# A nanobody against a TraR/DksA family transcriptional regulator

Target sequence: MNDRKAELETLRADLKARLSRFEAHQHREGGALDKDFEEQATQTQNDEVVDSLETETRTELAQIERALERINNGVGDECETCGEAIDPRRLQVLPYTTLCVDCAED

Starting nanobody, numbered sequentially along the chain: QVQLQESGGGLVQAGGSLRLSCAVSGIPISRYWMYWYRQAPGKQRELVAIILVLGSTYYADSAKGRFTISRDNTKNTVYLQMDNLKPEDTAVYYCNAQTASEDYWGQGTQVTVSS

Predicted starting complex, target first:
Amino acid sequence: MNDRKAELETLRADLKARLSRFEAHQHREGGALDKDFEEQATQTQNDEVVDSLETETRTELAQIERALERINNGVGDECETCGEAIDPRRLQVLPYTTLCVDCAED
Amino acid sequence: QVQLQESGGGLVQAGGSLRLSCAVSGIPISRYWMYWYRQAPGKQRELVAIILVLGSTYYADSAKGRFTISRDNTKNTVYLQMDNLKPEDTAVYYCNAQTASEDYWGQGTQVTVSS
Repeated sequence: MNDRKAELETLRADLKARLSRFEAHQHREGGALDKDFEEQATQTQNDEVVDSLETETRTELAQIERALERINNGVGDECETCGEAIDPRRLQVLPYTTLCVDCAED
Repeated sequence: QVQLQESGGGLVQAGGSLRLSCAVSGIPISRYWMYWYRQAPGKQRELVAIILVLGSTYYADSAKGRFTISRDNTKNTVYLQMDNLKPEDTAVYYCNAQTASEDYWGQGTQVTVSS
């Protein structure tokens, strides 16, 4: 049995670390210690990519925080739309979900 | 032993479609940001598409509207559906898996689009 809360906390920590790197890039701090990539993407086109990734990362982090909040409040296994129990197997595969399969497909 | 193995490349006529696969072993892709990159002869490697941990996607401008990244966490496999292919899409396509601290690459699969 996976510990769903611990898994979400690991994902949260990873996404927060990525956000810190995106915020540093916003200040155009030129990666003084990131030159060890020969196959990295071109630096000049990365500003638009980084801005889009930062937005998507904040969205995903918010979903993880919402799932953790619901777990801490004792409702982490209930669909937030319809109130039905979320299948435990779904929670194992998608620990961040707050929706049952029927509501997620809508 | 982490392995990323791309497949599905080949020769296709302009306007055609290909579906690339990246079969992953040794890590669960559900915890990784999964990337497709490509590199054409004489050019720098460029980003094509990303699927984030919770399934949000991002596409480079050259891929928007034509390419679709997806994944199947139960098969531990990432896909790139490429439609309306152009000769400019000719490249070696690479799968890449990252966390904040980890970075794994596949060997690449050749895609050649003839006019």

Structures and outcomes alike are computational: a prediction, not an assay, decides each verdict.

## CDR1 and the target's first helix

Q: Is the S30R variant predicted to bind worse than the starting nanobody?

A: No, it is equivalent. S30 in CDR1 has no steady contact, whereas R30 forms a salt bridge with target E7. The binder's R31 loses its own bridge to that glutamate, so the step seems to trade one charge pair for another. The starting design remains the current lead.

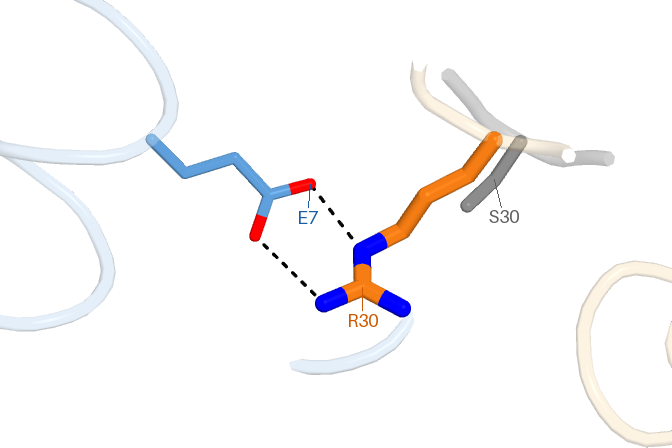
S30R near target E7, with the old side chain in gray, the new one in orange and the target in blue. Only one of the repeated predictions is pictured each time, with dashes for its possible hydrogen bonds; the text goes by what most predictions agree on, which may be fewer bonds.

## CDR2 around target E60

Q: Is L54E deleterious to predicted binding?

A: Yes, severely. L54 packs against target E60, Q63, I64 and Y96, and its backbone hydrogen-bonds to E60. With glutamate, the model finds no reliable binding mode. A negative charge probably suits neither this partly hydrophobic site nor the acid beside it.

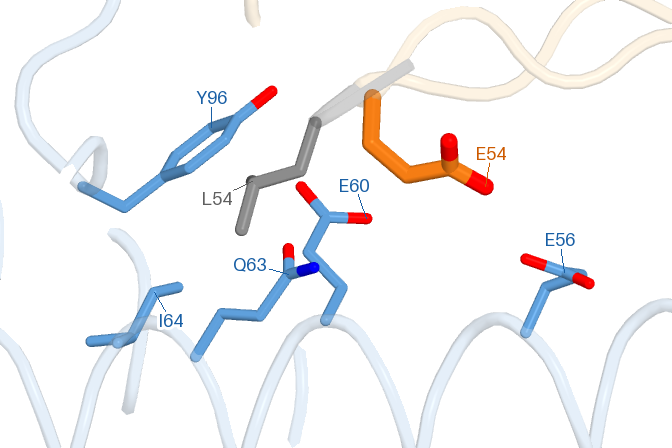
L54E with target E56, E60, Q63, I64 and Y96.

Q: Does L54M+G55R leave modelled binding intact?

A: Yes, essentially untouched, and the lead stands. Methionine, flexible and hydrophobic, keeps all of leucine's contacts. R55 gives up glycine's backbone hydrogen bond to target E60 and only grazes the surface, so its charge finds no firm partner.

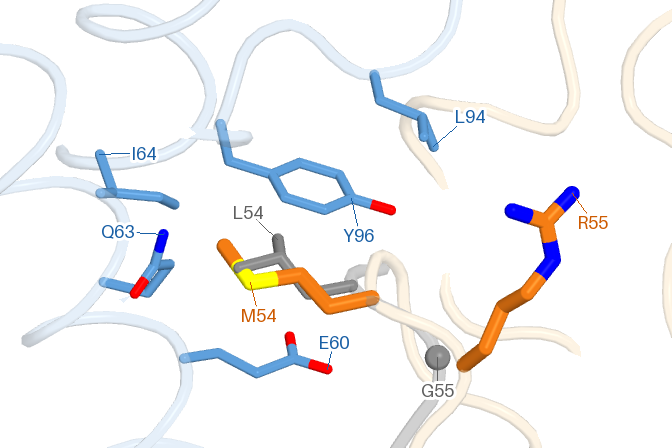
L54M+G55R with target E60, Q63, I64, L94 and Y96.

Q: Does the S56F variant lose predicted affinity?

A: No, affinity is preserved, though not raised. S56 hydrogen-bonds to target E56 and E60, while phenylalanine only packs against E56. Either the ring compensates or those bonds contribute little.

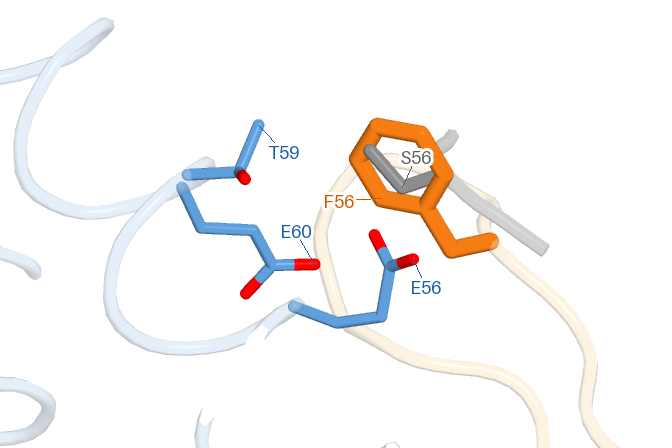
S56F with target E56, T59 and E60.

Q: Is L54H+A100V expected to bind worse than the current lead?

A: Yes, it is worse. Before the change, L54 fills its site by target I64, and the backbone of A100 in CDR3 hydrogen-bonds to target D14 and R21. The variant cannot be placed with confidence. Histidine's polarity or valine's branching could be responsible, and this step cannot separate them.

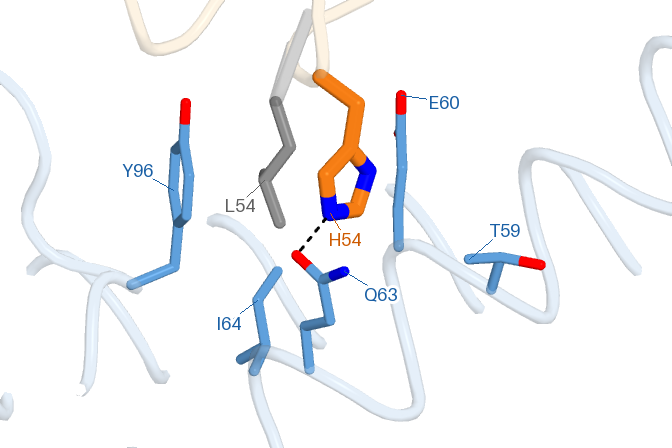
L54H with target T59, E60, Q63, I64 and Y96.

Q: Is V53F deleterious to modelled binding?

A: No, it is advantageous, and it becomes the current lead. V53 packs only against target L11. Phenylalanine also reaches target L15, E60 and Y96, keeps the backbone hydrogen bond to E60 and adds one to Y96. The larger ring likely fills hydrophobic space that valine leaves open.

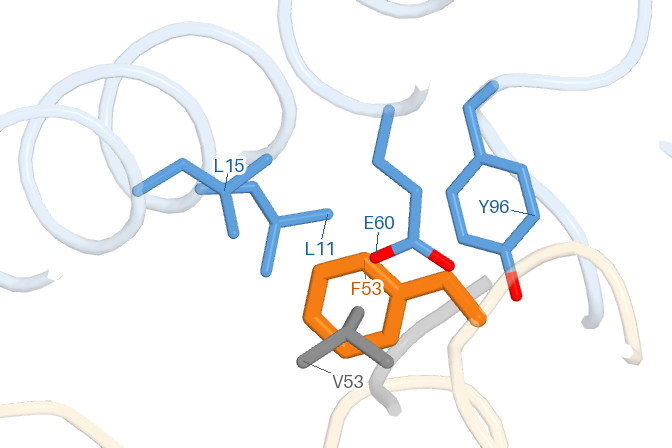
V53F with target L11, L15, E60 and Y96.

## The edges of the interface

Q: Does Y59F leave predicted binding intact?

A: Yes, essentially unchanged, so the lead stays. Y59 in CDR2 only brushes target V49, and phenylalanine makes no lasting contact. The hydroxyl appears to matter little here.

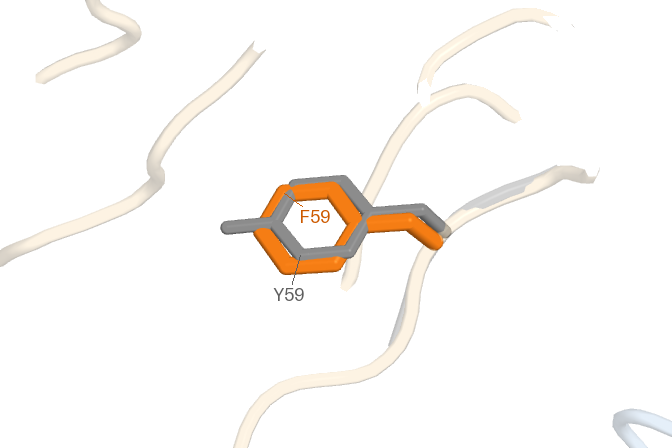
Y59F, with no target residue close enough to be drawn.

Q: Does the R31H variant lose computed affinity?

A: No, it holds level, and the lead keeps R31. Arginine forms a salt bridge with target E7 and a hydrogen bond to the backbone of target Q92. Histidine loses both but packs against target E7, L11 and P95, which may make up the difference.

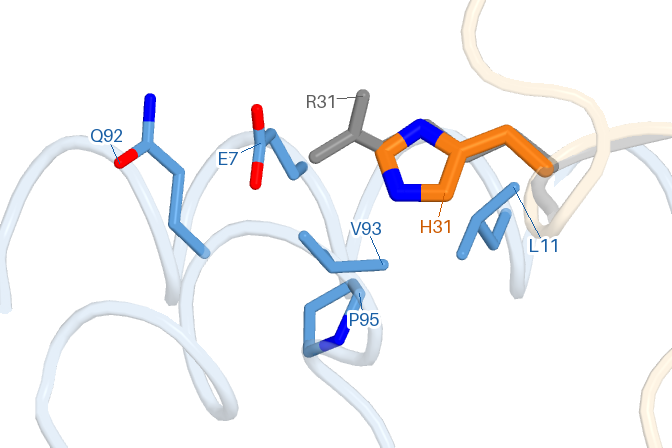
R31H with target E7, L11, Q92, V93 and P95.

## The surface around target L11 and L15

Q: Is the F53E variant predicted to bind worse than the current lead?

A: Yes, it is worse. The ring's packing against target L11, L15 and Y96 disappears, and the binder shifts. Glutamate gains a salt bridge with target R18 but sits near the like charge of target D14. The new charge pair seems a poor exchange for hydrophobic contact.

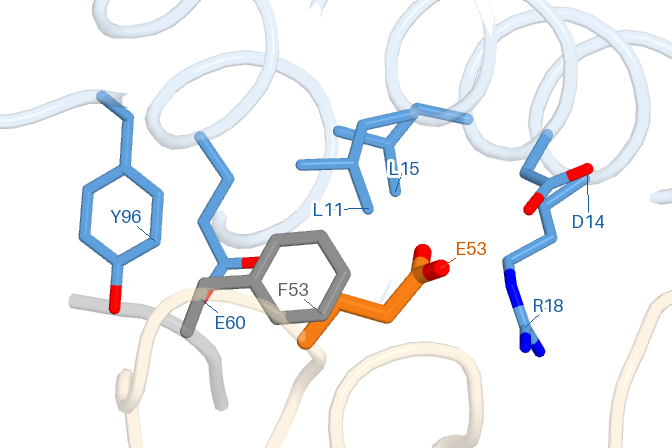
F53E with target L11, D14, L15, R18, E60 and Y96.

Q: Is S30R+W33F deleterious to predicted binding?

A: No, it is advantageous, and both mutations enter the current lead. R30 replaces serine's hydrogen bonds to target V93 and Y96 with a salt bridge to target E7. F33 keeps tryptophan's packing against target L15 and R18, but loses F22, L53, T57 and a hydrogen bond to E60.

These contacts do not readily explain the gain. S30R alone was neutral, but on an earlier lead, so neither mutation can take the credit.

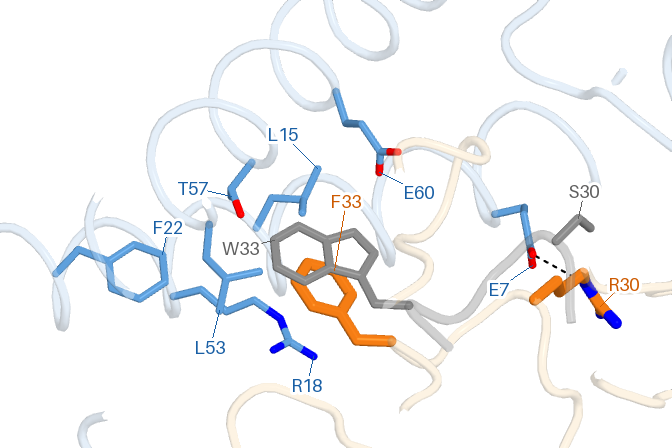
S30R+W33F with target E7, L15, R18, F22, L53, T57 and E60.

Q: Does R31W leave modelled binding intact?

A: No, it impairs binding. In this lead, R31 packs against target E7 and L11 and forms a salt bridge with E7. Tryptophan still packs against E7 and hydrogen-bonds to it, but loses L11. Since histidine was tolerated earlier without the bridge, bulk or the lost leucine contact may matter more than charge.

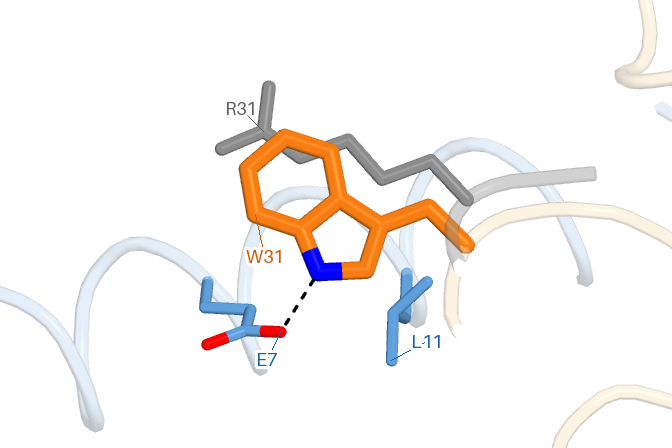
R31W with target E7 and L11.

Q: Does the F33D+L54Y variant lose predicted affinity?

A: Yes, a great deal, and no dependable pose remains. F33D puts a small acid where a ring lay against target L15 and R18. L54Y puts a large ring in leucine's site by target I64. Either change could spoil the fit.

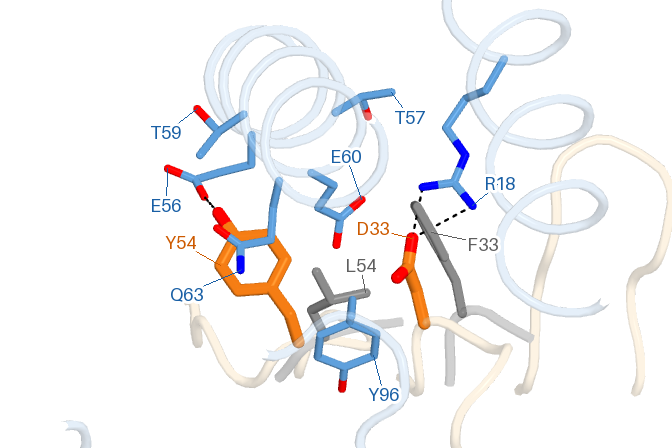
F33D+L54Y with target R18, E56, T57, T59, E60, Q63 and Y96.

## CDR2 between target E56 and E60

Q: Is the L52R variant expected to bind worse than the current lead?

A: Yes, far worse. L52 packs against target E56 and E60, which might look like ideal partners for arginine, yet the variant has no convincing placement. Leucine probably lies against the nonpolar stems of these glutamates, in a space ill suited to a long, charged side chain.

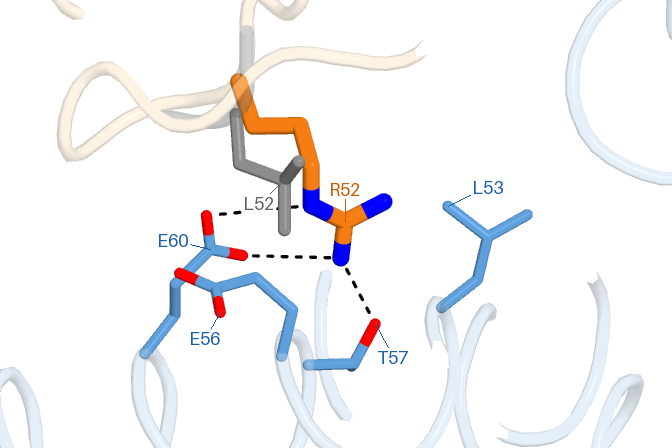
L52R with target L53, E56, T57 and E60.

Q: Is S56R deleterious to computed binding?

A: No, it is neutral, and the lead keeps serine. Arginine trades the side-chain hydrogen bond to target E60 for a salt bridge with target E56 and packing against T59. With serine, phenylalanine and arginine all tolerated, this position seems to have room to spare.

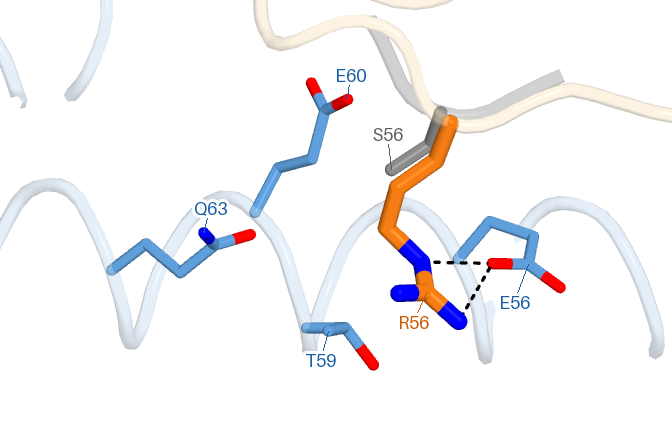
S56R with target E56, T59, E60 and Q63.

## CDR1 and CDR2 along the target's helices

Q: Does R30N+F33I leave predicted binding intact?

A: No, it impairs binding sharply. N30 offers target E7 a hydrogen bond in place of a salt bridge. I33 keeps contact with target R18 but no longer reaches L15. Both losses are plausible causes, and their shares are unknown.

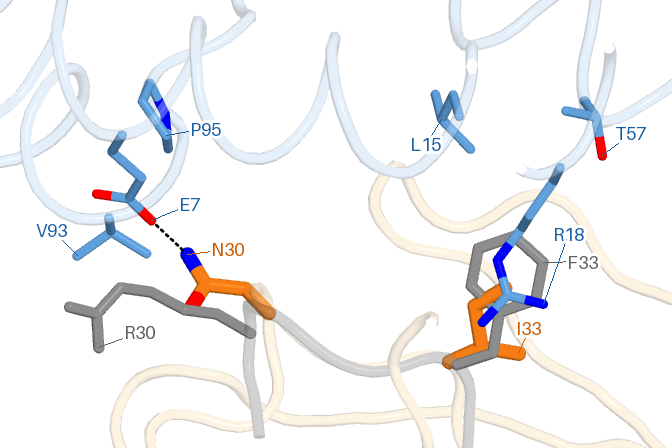
R30N+F33I with target E7, L15, R18, T57, V93 and P95.

Q: Does the G55H variant lose modelled affinity?

A: No, affinity is about the same, and the lead is unchanged. Histidine keeps glycine's backbone hydrogen bond to target E60, and its ring adds no steady contact. The side chain here appears to contribute little.

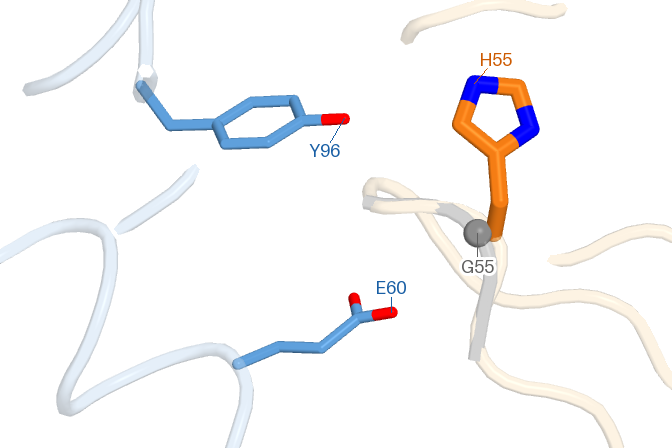
G55H with target E60 and Y96.

Q: Is R30S+F33Y predicted to bind worse than the current lead?

A: Yes, much worse. S30 loses the salt bridge and only skims target E7 and L11. Y33 retains the packing against target L15 and R18 and adds a hydrogen bond to T57. The missing bridge may be costly, or the hydroxyl may be awkward to bury, but neither mutation is tested alone.

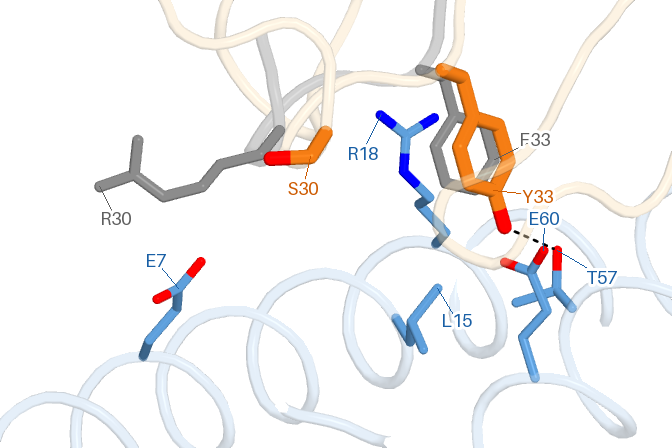
R30S+F33Y with target E7, L15, R18, T57 and E60.

Q: Is Y58V deleterious to predicted binding?

A: No, it is advantageous, and it becomes the current lead. Y58 in CDR2 packs against target V49 and S52. Valine keeps both and adds target L53 and E56, while the binder's F33 now reaches target L53 and its L52 reaches target T57. The smaller side chain probably lets the nanobody settle closer to this helix.

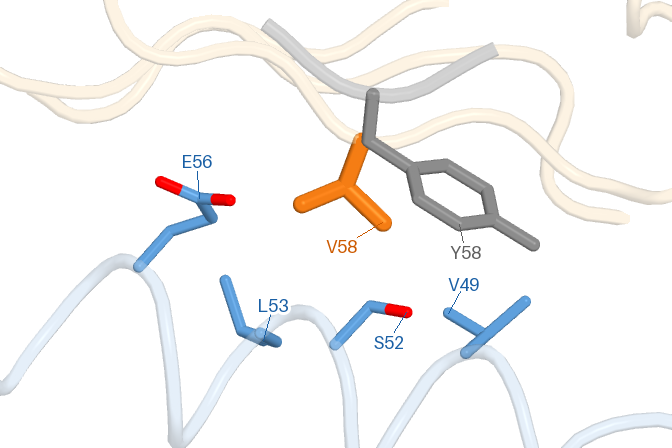
Y58V with target V49, S52, L53 and E56.

## What this target wants

The best design overall carries S30R+W33F+V53F+Y58V. It is predicted to bind far better than the start, with a confidently modelled interface.

Final sequence: QVQLQESGGGLVQAGGSLRLSCAVSGIPIRRYFMYWYRQAPGKQRELVAIILFLGSTVYADSAKGRFTISRDNTKNTVYLQMDNLKPEDTAVYYCNAQTASEDYWGQGTQVTVSS

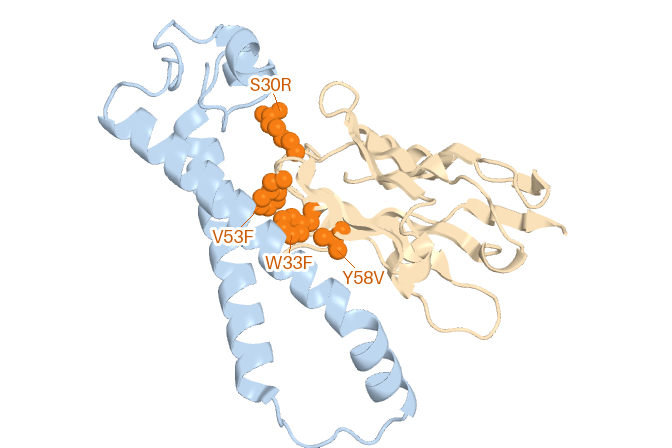
The final complex, with the target in pale blue, the binder in pale orange and the side chains that differ from the start as orange spheres.

The predictions favor a hydrophobic CDR2 with side chains sized to their sites. On the binder, that means leucine at 52 against target E56 and E60, phenylalanine at 53 over target L11 and L15, leucine or perhaps methionine at 54 by target I64 and Y96, and a compact valine at 58 by target V49 and L53.

In CDR1, they favor R30 and F33 as a pair, the arginine bridging to target E7 and the ring lying against target L15, R18 and L53. Backbone hydrogen bonds complete the modelled interface, from binder residues 53 to 56 to target E60, and from Q98 and A100 in CDR3 to target D14, R18 and R21.

Binder positions 55, 56 and 59 tolerate the substitutions tried but gain nothing from them. The predictions argue against tryptophan at 31, against replacing R30 and F33 together, and above all against charged side chains at 52, 53 or 54, even where an opposite charge on the target lies nearby.